Designing a nanobody against a PEP-CTERM domain-containing protein

The target is a PEP-CTERM protein-sorting domain-containing protein from unclassified Verrucomicrobiota.

Target sequence: MGRLNFTNNNGTTLNFEGSNSEKSALEFMYDTAEYKEFAQQGIDVGIGINNKSKLDFISDYEIVVELAGAVEVGDNFMLIDGETATAITVADAFTKGENIKVKLNGNELNTDDWDFVFSNGDLSITMLATIPEPAVYAAVAGALSLALAAAHRRKF

Starting nanobody, numbered sequentially along the chain: QVQLQESGGGLVQAGGSLRLSCAASGSIFRLRAFGWYRQAPGKEREFVATISGSGLTLYADSVKGRFTISRDNAKNTVYLQMNSLKPEDTAVYYCAVNLGYFSTRESKYNYWGQGTQVTVSS

The two are predicted to dock like this:
Amino acid sequence: MGRLNFTNNNGTTLNFEGSNSEKSALEFMYDTAEYKEFAQQGIDVGIGINNKSKLDFISDYEIVVELAGAVEVGDNFMLIDGETATAITVADAFTKGENIKVKLNGNELNTDDWDFVFSNGDLSITMLATIPEPAVYAAVAGALSLALAAAHRRKF
Amino acid sequence: QVQLQESGGGLVQAGGSLRLSCAASGSIFRLRAFGWYRQAPGKEREFVATISGSGLTLYADSVKGRFTISRDNAKNTVYLQMNSLKPEDTAVYYCAVNLGYFSTRESKYNYWGQGTQVTVSS
């Protein structure tokens, strides 16, 4: 998990423009415990945009946020951190479940469980629900794998 | 609309303690990040502490171990407990709210209180 900065003096515009058959995708992958540790140390993550650069979301694009771990109500995950309000332009609007999606431990979240904040050149997501780590699911999946292996050996 | 009102400032002897309060009006207090900033005469406003909607905290190095930021979501109030106060802590203290990610950067805070004076005498 890291930070990508667009800080050159000449500026950079990155356009997100896809097609019906192939969307232009921007993905963020955060370990939630690591993210919170970095946040409490003042360490920036995501994409930084200086006052000369911008991201331009034109058409047939999606932003996918992949979270690993647990989340609590009020957790916020920075995606794009702009110095000015012009750091992000969008031709239409960001819409949950259409051009912005959040996955938690591989599963797409219901749009009732999160919201996005798009303000003053910043784009982030905020959790509206508390969802625990899936340790129980991982243990069940491991037990099933062992059972399948044992059953396979007996079929000789 | 979010409105912020600070209270709890005053005159205190060096080594003493004060607790500042920031009462927030408006909706959705628990989802927002809050910060405390201070400005001494003739100086730029500087970051003191911030708390996220879920309770994560970050402090300026100059106040770590002495100041504690906290929030009471039921009362829509953020607190700054200031212990072991020094004359250099003398300033007007401002509460601020960010509609998104909590930050040490003043420009990320959308709404500000009017400030409360803290004076620490030697």

All structures and binding outcomes here are predictions from a computer model's assessment of the interface, not measurements.

Trial 1. What happens when the nanobody's CDR3 receives both L99→D and Y101→F?

Result: A predicted gain, and this becomes the working design. Y101 lay against target Y35 and M78, whereas F101 keeps M78 and meets V117, S119, D122 and S124. Position 99 only grazes the target before and after. Elsewhere, binder R30 reaches target V73 and binder S54 reaches target E72. Losing the hydroxyl may let the ring settle onto the target's strands, but neither replacement can be credited alone.

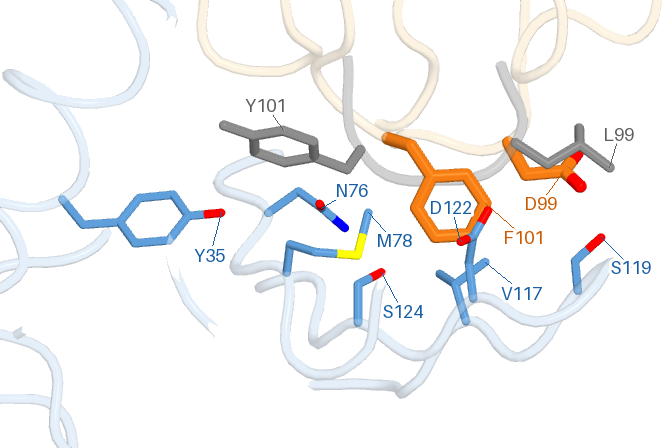
Binder Y101→F and L99→D, with old side chains gray, new ones orange, and target residues including Y35, M78, V117 and D122 blue. Dashes in these pictures mark polar contacts in a single prediction; the description keeps to bonds found in a majority of the models.

Trial 2. How does the design respond to R30→P in CDR1 together with F101→L in CDR3?

Result: Predicted binding is about the same, so the working design stays. Proline gives up the contact R30 made with target V73, and the smaller L101 retains only target M78 and D122. Binder R105, meanwhile, gains a salt bridge to target D44. Either the lost packing matters little or the changes offset one another.

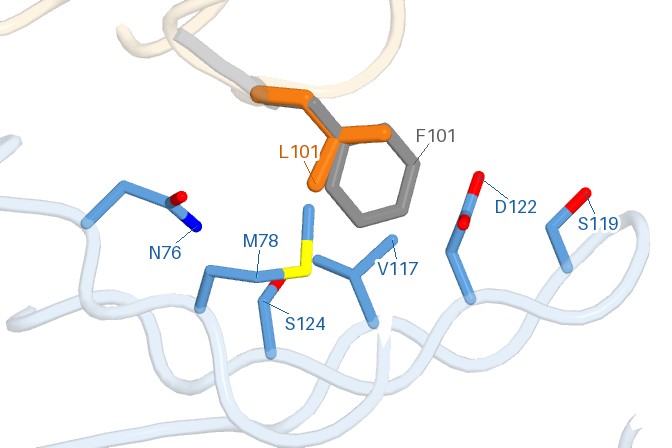
Binder F101→L, with target residues including M78, V117, D122 and S124.

Trial 3. What does the larger ring of F102→W do in CDR3?

Result: The modelled interaction gets much weaker, and F102 stays. Both rings rest on A39 in a target helix, but with tryptophan, binder F101 loses target V117 and S119, and binder R30 loses target V73. The bulky indole may shift how the nanobody sits.

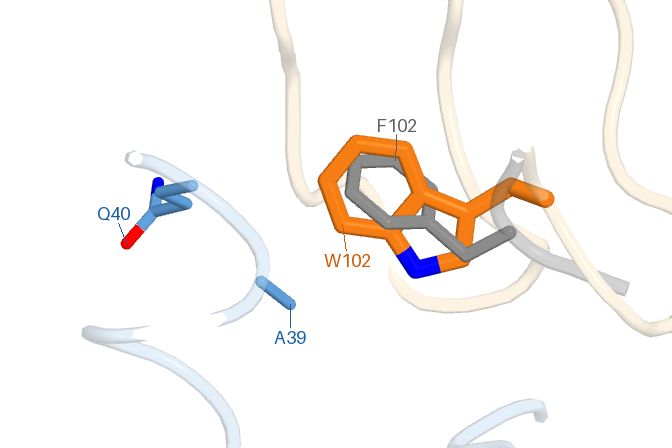
Binder F102→W, with target A39 and Q40.

Trial 4. What follows from A33→N in CDR1?

Result: The nanobody is predicted to bind more tightly, and N33 joins the working design. Alanine had no stable contact, while asparagine hydrogen-bonds to target N76, as does the backbone of binder F102 now. Binder F101 exchanges target V117 and S119 for D81, and binder L58 exchanges target G42 for Q40. An amide can both donate and accept hydrogen bonds, which probably suits N76 and helps anchor CDR1 and CDR3 around it.

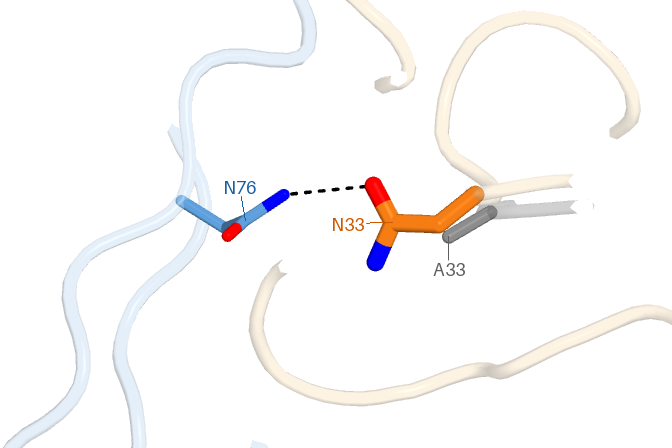
Binder A33→N, with target N76.

Trial 5. How do G53→F and L58→D fare together in CDR2?

Result: A large predicted loss, and neither is kept. G53 sat at the edge of target V73 and G74, and L58 lay against target Q40 and Q41. The variant cannot be placed reliably, so its contacts are unknown. A ring may not fit where glycine was, or aspartate may be a poor substitute for leucine's nonpolar surface.

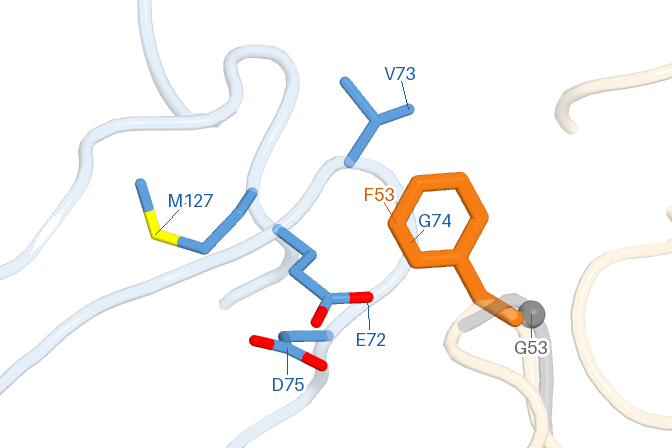
Binder G53→F, laid onto the earlier design's pose, with target E72, V73, G74, D75 and M127.

Trial 6. Does R30→F in CDR1 make a difference?

Result: The modelled interaction is essentially unchanged, and R30 remains. Phenylalanine leans on target V73, as arginine did. This contact seems to need no positive charge and to gain nothing from a ring.

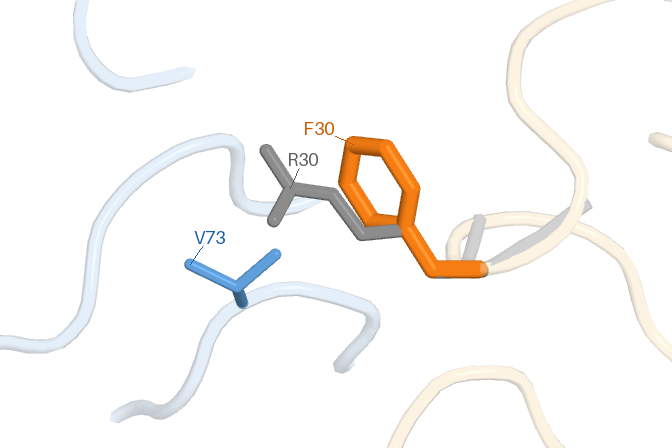
Binder R30→F, with target V73.

Trial 7. What comes of reversing a CDR3 charge with R105→E?

Result: This variant is predicted to bind far more weakly and is set aside. In the working design, R105 forms salt bridges with target D44 and D81, despite lying near the positive target R3. With glutamate, the model finds no dependable binding arrangement. The likely cause is that attraction to the aspartates turns into repulsion.

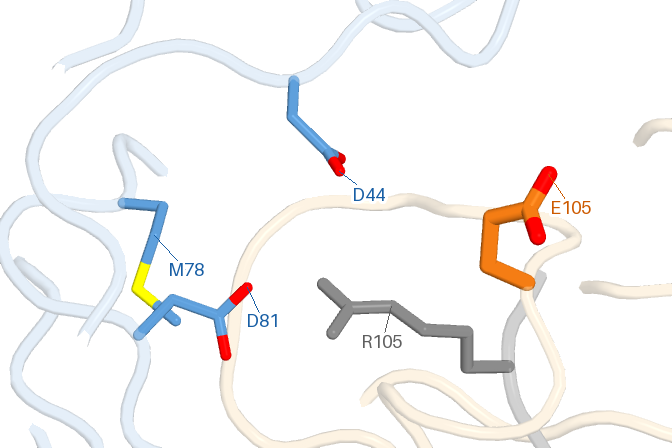
Binder R105→E, with target D44, M78 and D81.

Trial 8. And what about T104→R, next door in CDR3?

Result: The modelled interaction gets stronger, so R104 is carried forward. Neither threonine nor arginine makes a lasting contact with the target. The differences appear in CDR2, where the backbone of binder T57 gains a hydrogen bond to target Q40, and binder L58 trades target Q40 for G42. Extra positive charge might suit this acidic target at a distance, but no direct contact of R104 explains the gain.

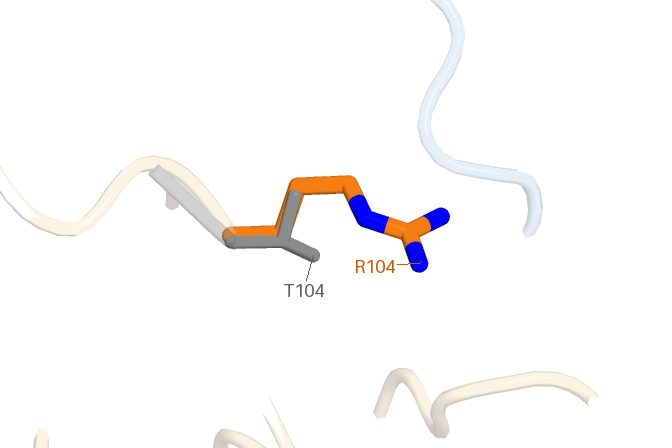
Binder T104→R, with no target residue near enough to be drawn.

Trial 9. What is the effect of removing a CDR3 charge with D99→T?

Result: There is no appreciable predicted change, and D99 stays. Either side chain only brushes target V117, although the variant adds a contact between binder S54 and target E72. A negative charge at 99 therefore appears unnecessary.

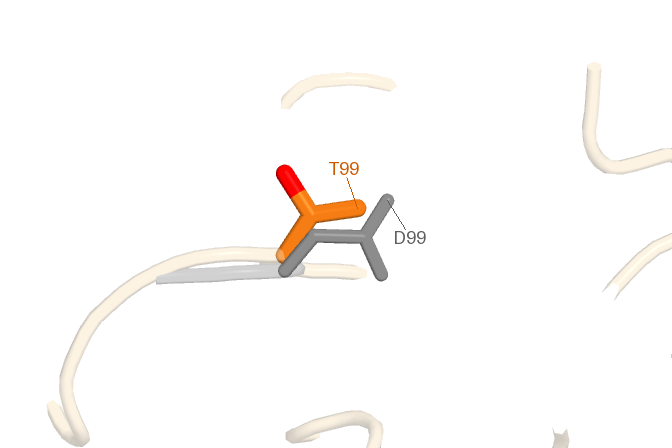
Binder D99→T, with no target residue close enough to show.

Trial 10. What happens with R30→L and L31→F together in CDR1?

Result: Predicted binding holds roughly level, and the pair is not adopted. L30 loses the contact with target V73, while F31 picks it up and keeps L31's partners, target T126 and L128. The loop still covers the same largely nonpolar patch, which may be why little changes.

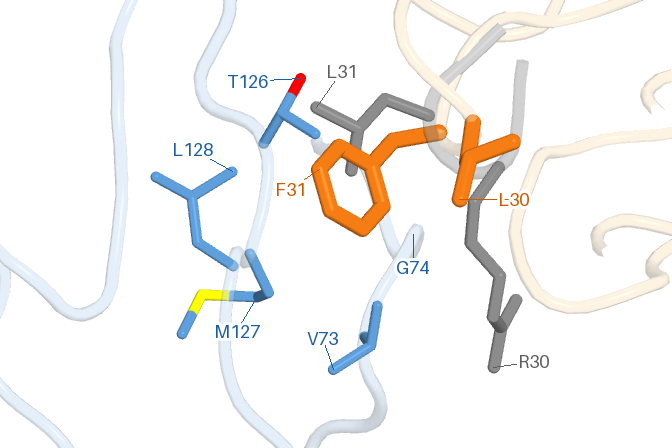
Binder L31→F and R30→L, with target residues including V73, T126 and L128.

Trial 11. How does CDR3 respond to F102→R?

Result: The predicted loss is large, and the working design keeps F102. Its ring rested on target A39 while its backbone hydrogen-bonded to target N76. With arginine, the nanobody's placement is uncertain. A long, charged side chain is probably a poor partner for alanine's methyl group.

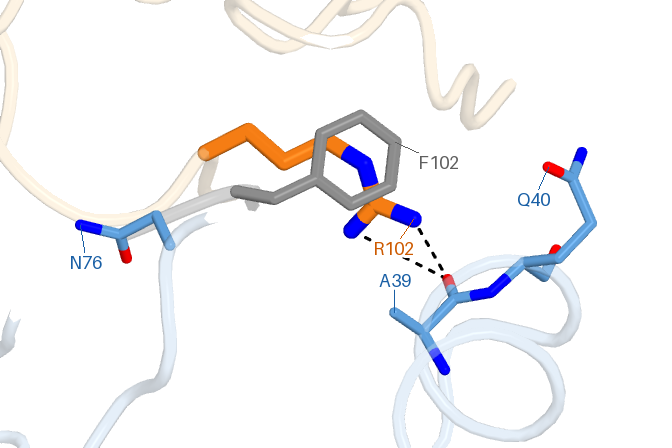
Binder F102→R, with target A39, Q40 and N76.

Trial 12. What does F102→M do at the same position?

Result: The variant is predicted to bind about as tightly, and F102 is retained. Methionine preserves both the packing on target A39 and the backbone bond to target N76, and binder S54 gains a backbone-to-backbone hydrogen bond with target G74. The site seems to call for a nonpolar side chain of suitable size, aromatic or not.

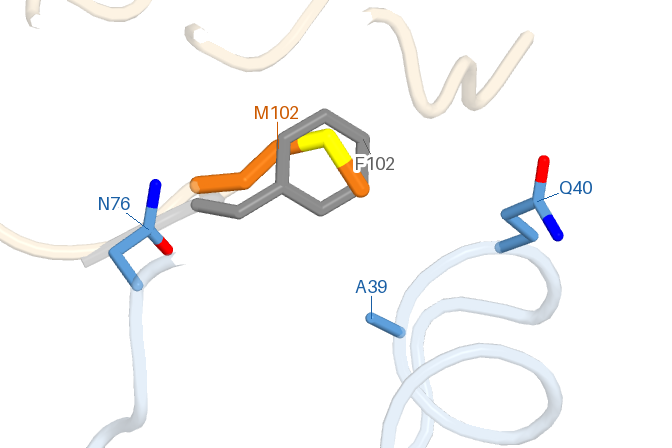
Binder F102→M, with target A39, Q40 and N76.

Trial 13. Where does S54→I in CDR2 lead?

Result: The modelled interaction gets weaker, so serine stays. S54 sat against target G74 and D75 and hydrogen-bonded to D75. Isoleucine also reaches target K36 and E72 but cannot make that bond. Hydrogen bonds from binder N33 and F102 to target N76 vanish too, as does the one from binder T57 to target Q40, although the backbone of binder F101 now bonds to N76. Broader packing apparently fails to repay the disturbed polar network.

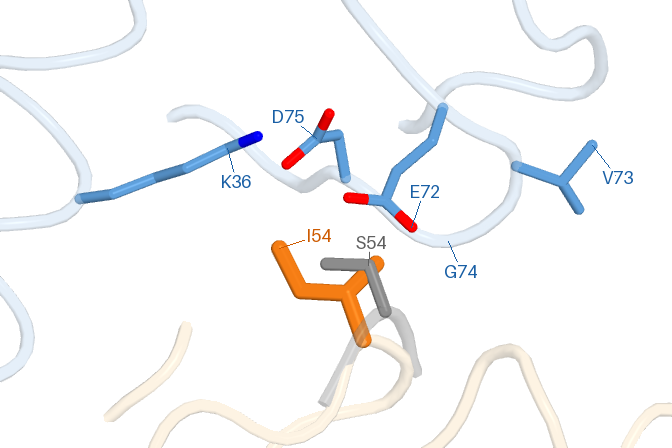
Binder S54→I, with target K36, E72, V73, G74 and D75.

Trial 14. What results from pairing G53→S with L56→E in CDR2?

Result: Binding is predicted to be much weaker, and both replacements are dropped. G53 skimmed target V73 and G74, and L56 lay along K36 and Q40 of the target helix. The variant has no trustworthy position on the target. Glutamate might in principle pair with K36, but losing leucine's packing or crowding position 53 may count for more. This trial cannot separate the two.

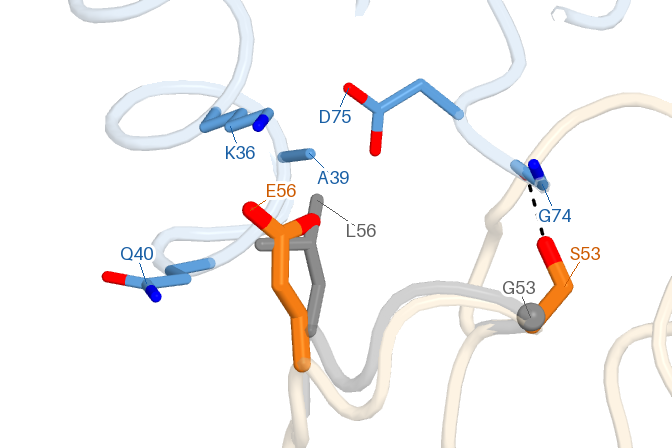
Binder L56→E and G53→S, with target K36, A39, Q40, G74 and D75.

Trial 15. What does adding a hydroxyl through F102→Y do in CDR3?

Result: It brings a large predicted loss and is not kept. Tyrosine retains the contact with target A39 and the backbone bond to target N76, while binder T57 loses its hydrogen bond to target Q40. The hydroxyl may be hard to accommodate, but the contacts do not fully explain so large an effect.

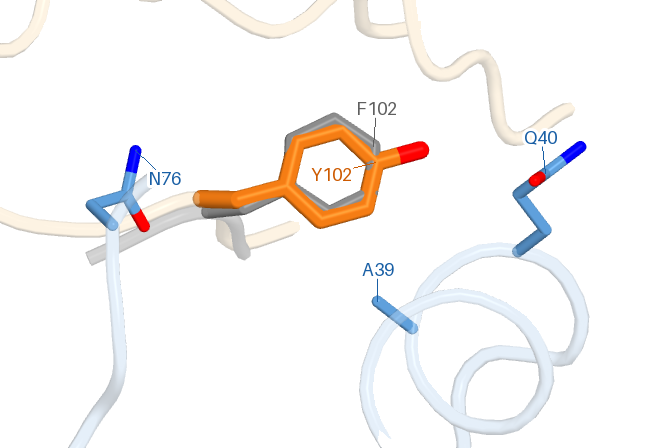
Binder F102→Y, with target A39, Q40 and N76.

Trial 16. How does L56→S fare on its own in CDR2?

Result: The nanobody is predicted to bind far more weakly, and L56 stays. Leucine packed against target K36 and Q40, whereas the serine variant yields no reliable complex. Lysine and glutamine have nonpolar stems that leucine can cover, and serine is probably too short and polar to do so. Here, changing L56 is enough for the loss, even with G53 intact.

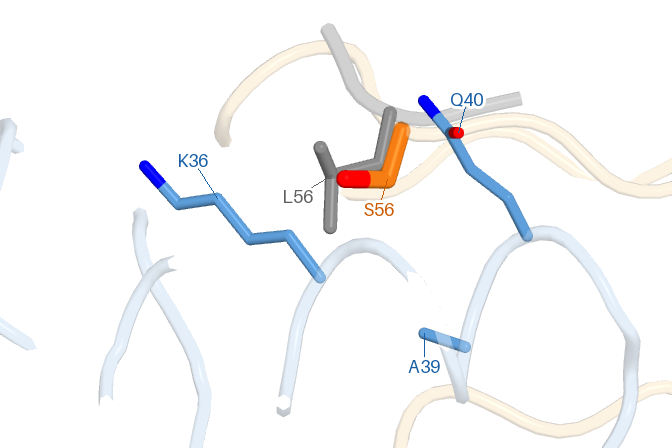
Binder L56→S, with target K36, A39 and Q40.

The best design overall is the working design from trial 8, carrying A33→N, L99→D, Y101→F and T104→R. It is predicted to bind much more tightly than the starting nanobody, and its interface is modelled with confidence.

Final sequence: QVQLQESGGGLVQAGGSLRLSCAASGSIFRLRNFGWYRQAPGKEREFVATISGSGLTLYADSVKGRFTISRDNAKNTVYLQMNSLKPEDTAVYYCAVNDGFFSRRESKYNYWGQGTQVTVSS

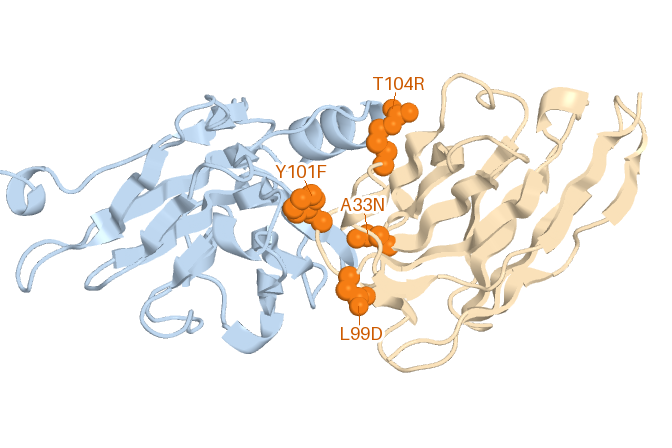
The whole final complex, with the target pale blue, the binder pale orange, and side chains that differ from the start as orange spheres.

Against this target, the predictions favor nonpolar side chains on its helix: leucine at binder 56 against K36 and Q40, and phenylalanine or methionine at binder 102 against A39. On the strands, they favor small hydrogen-bonding residues, binder N33 for target N76 and binder S54 for target D75, along with a nonpolar residue at binder 101 over target M78. They also favor a positive CDR3. Binder R105 pairs with target D44 and D81, and binder R104 helps without steady contact. Binder K108 pairs with target D81 and D122, though it is never varied.

Binder positions 30, 31 and 99 tolerate the alternatives tried. The predictions argue against glutamate at 105, serine at 56, isoleucine at 54, and tryptophan, tyrosine or arginine at 102. Keeping binder G53 and L58 is the cautious choice, although the predicted losses there come only from paired replacements.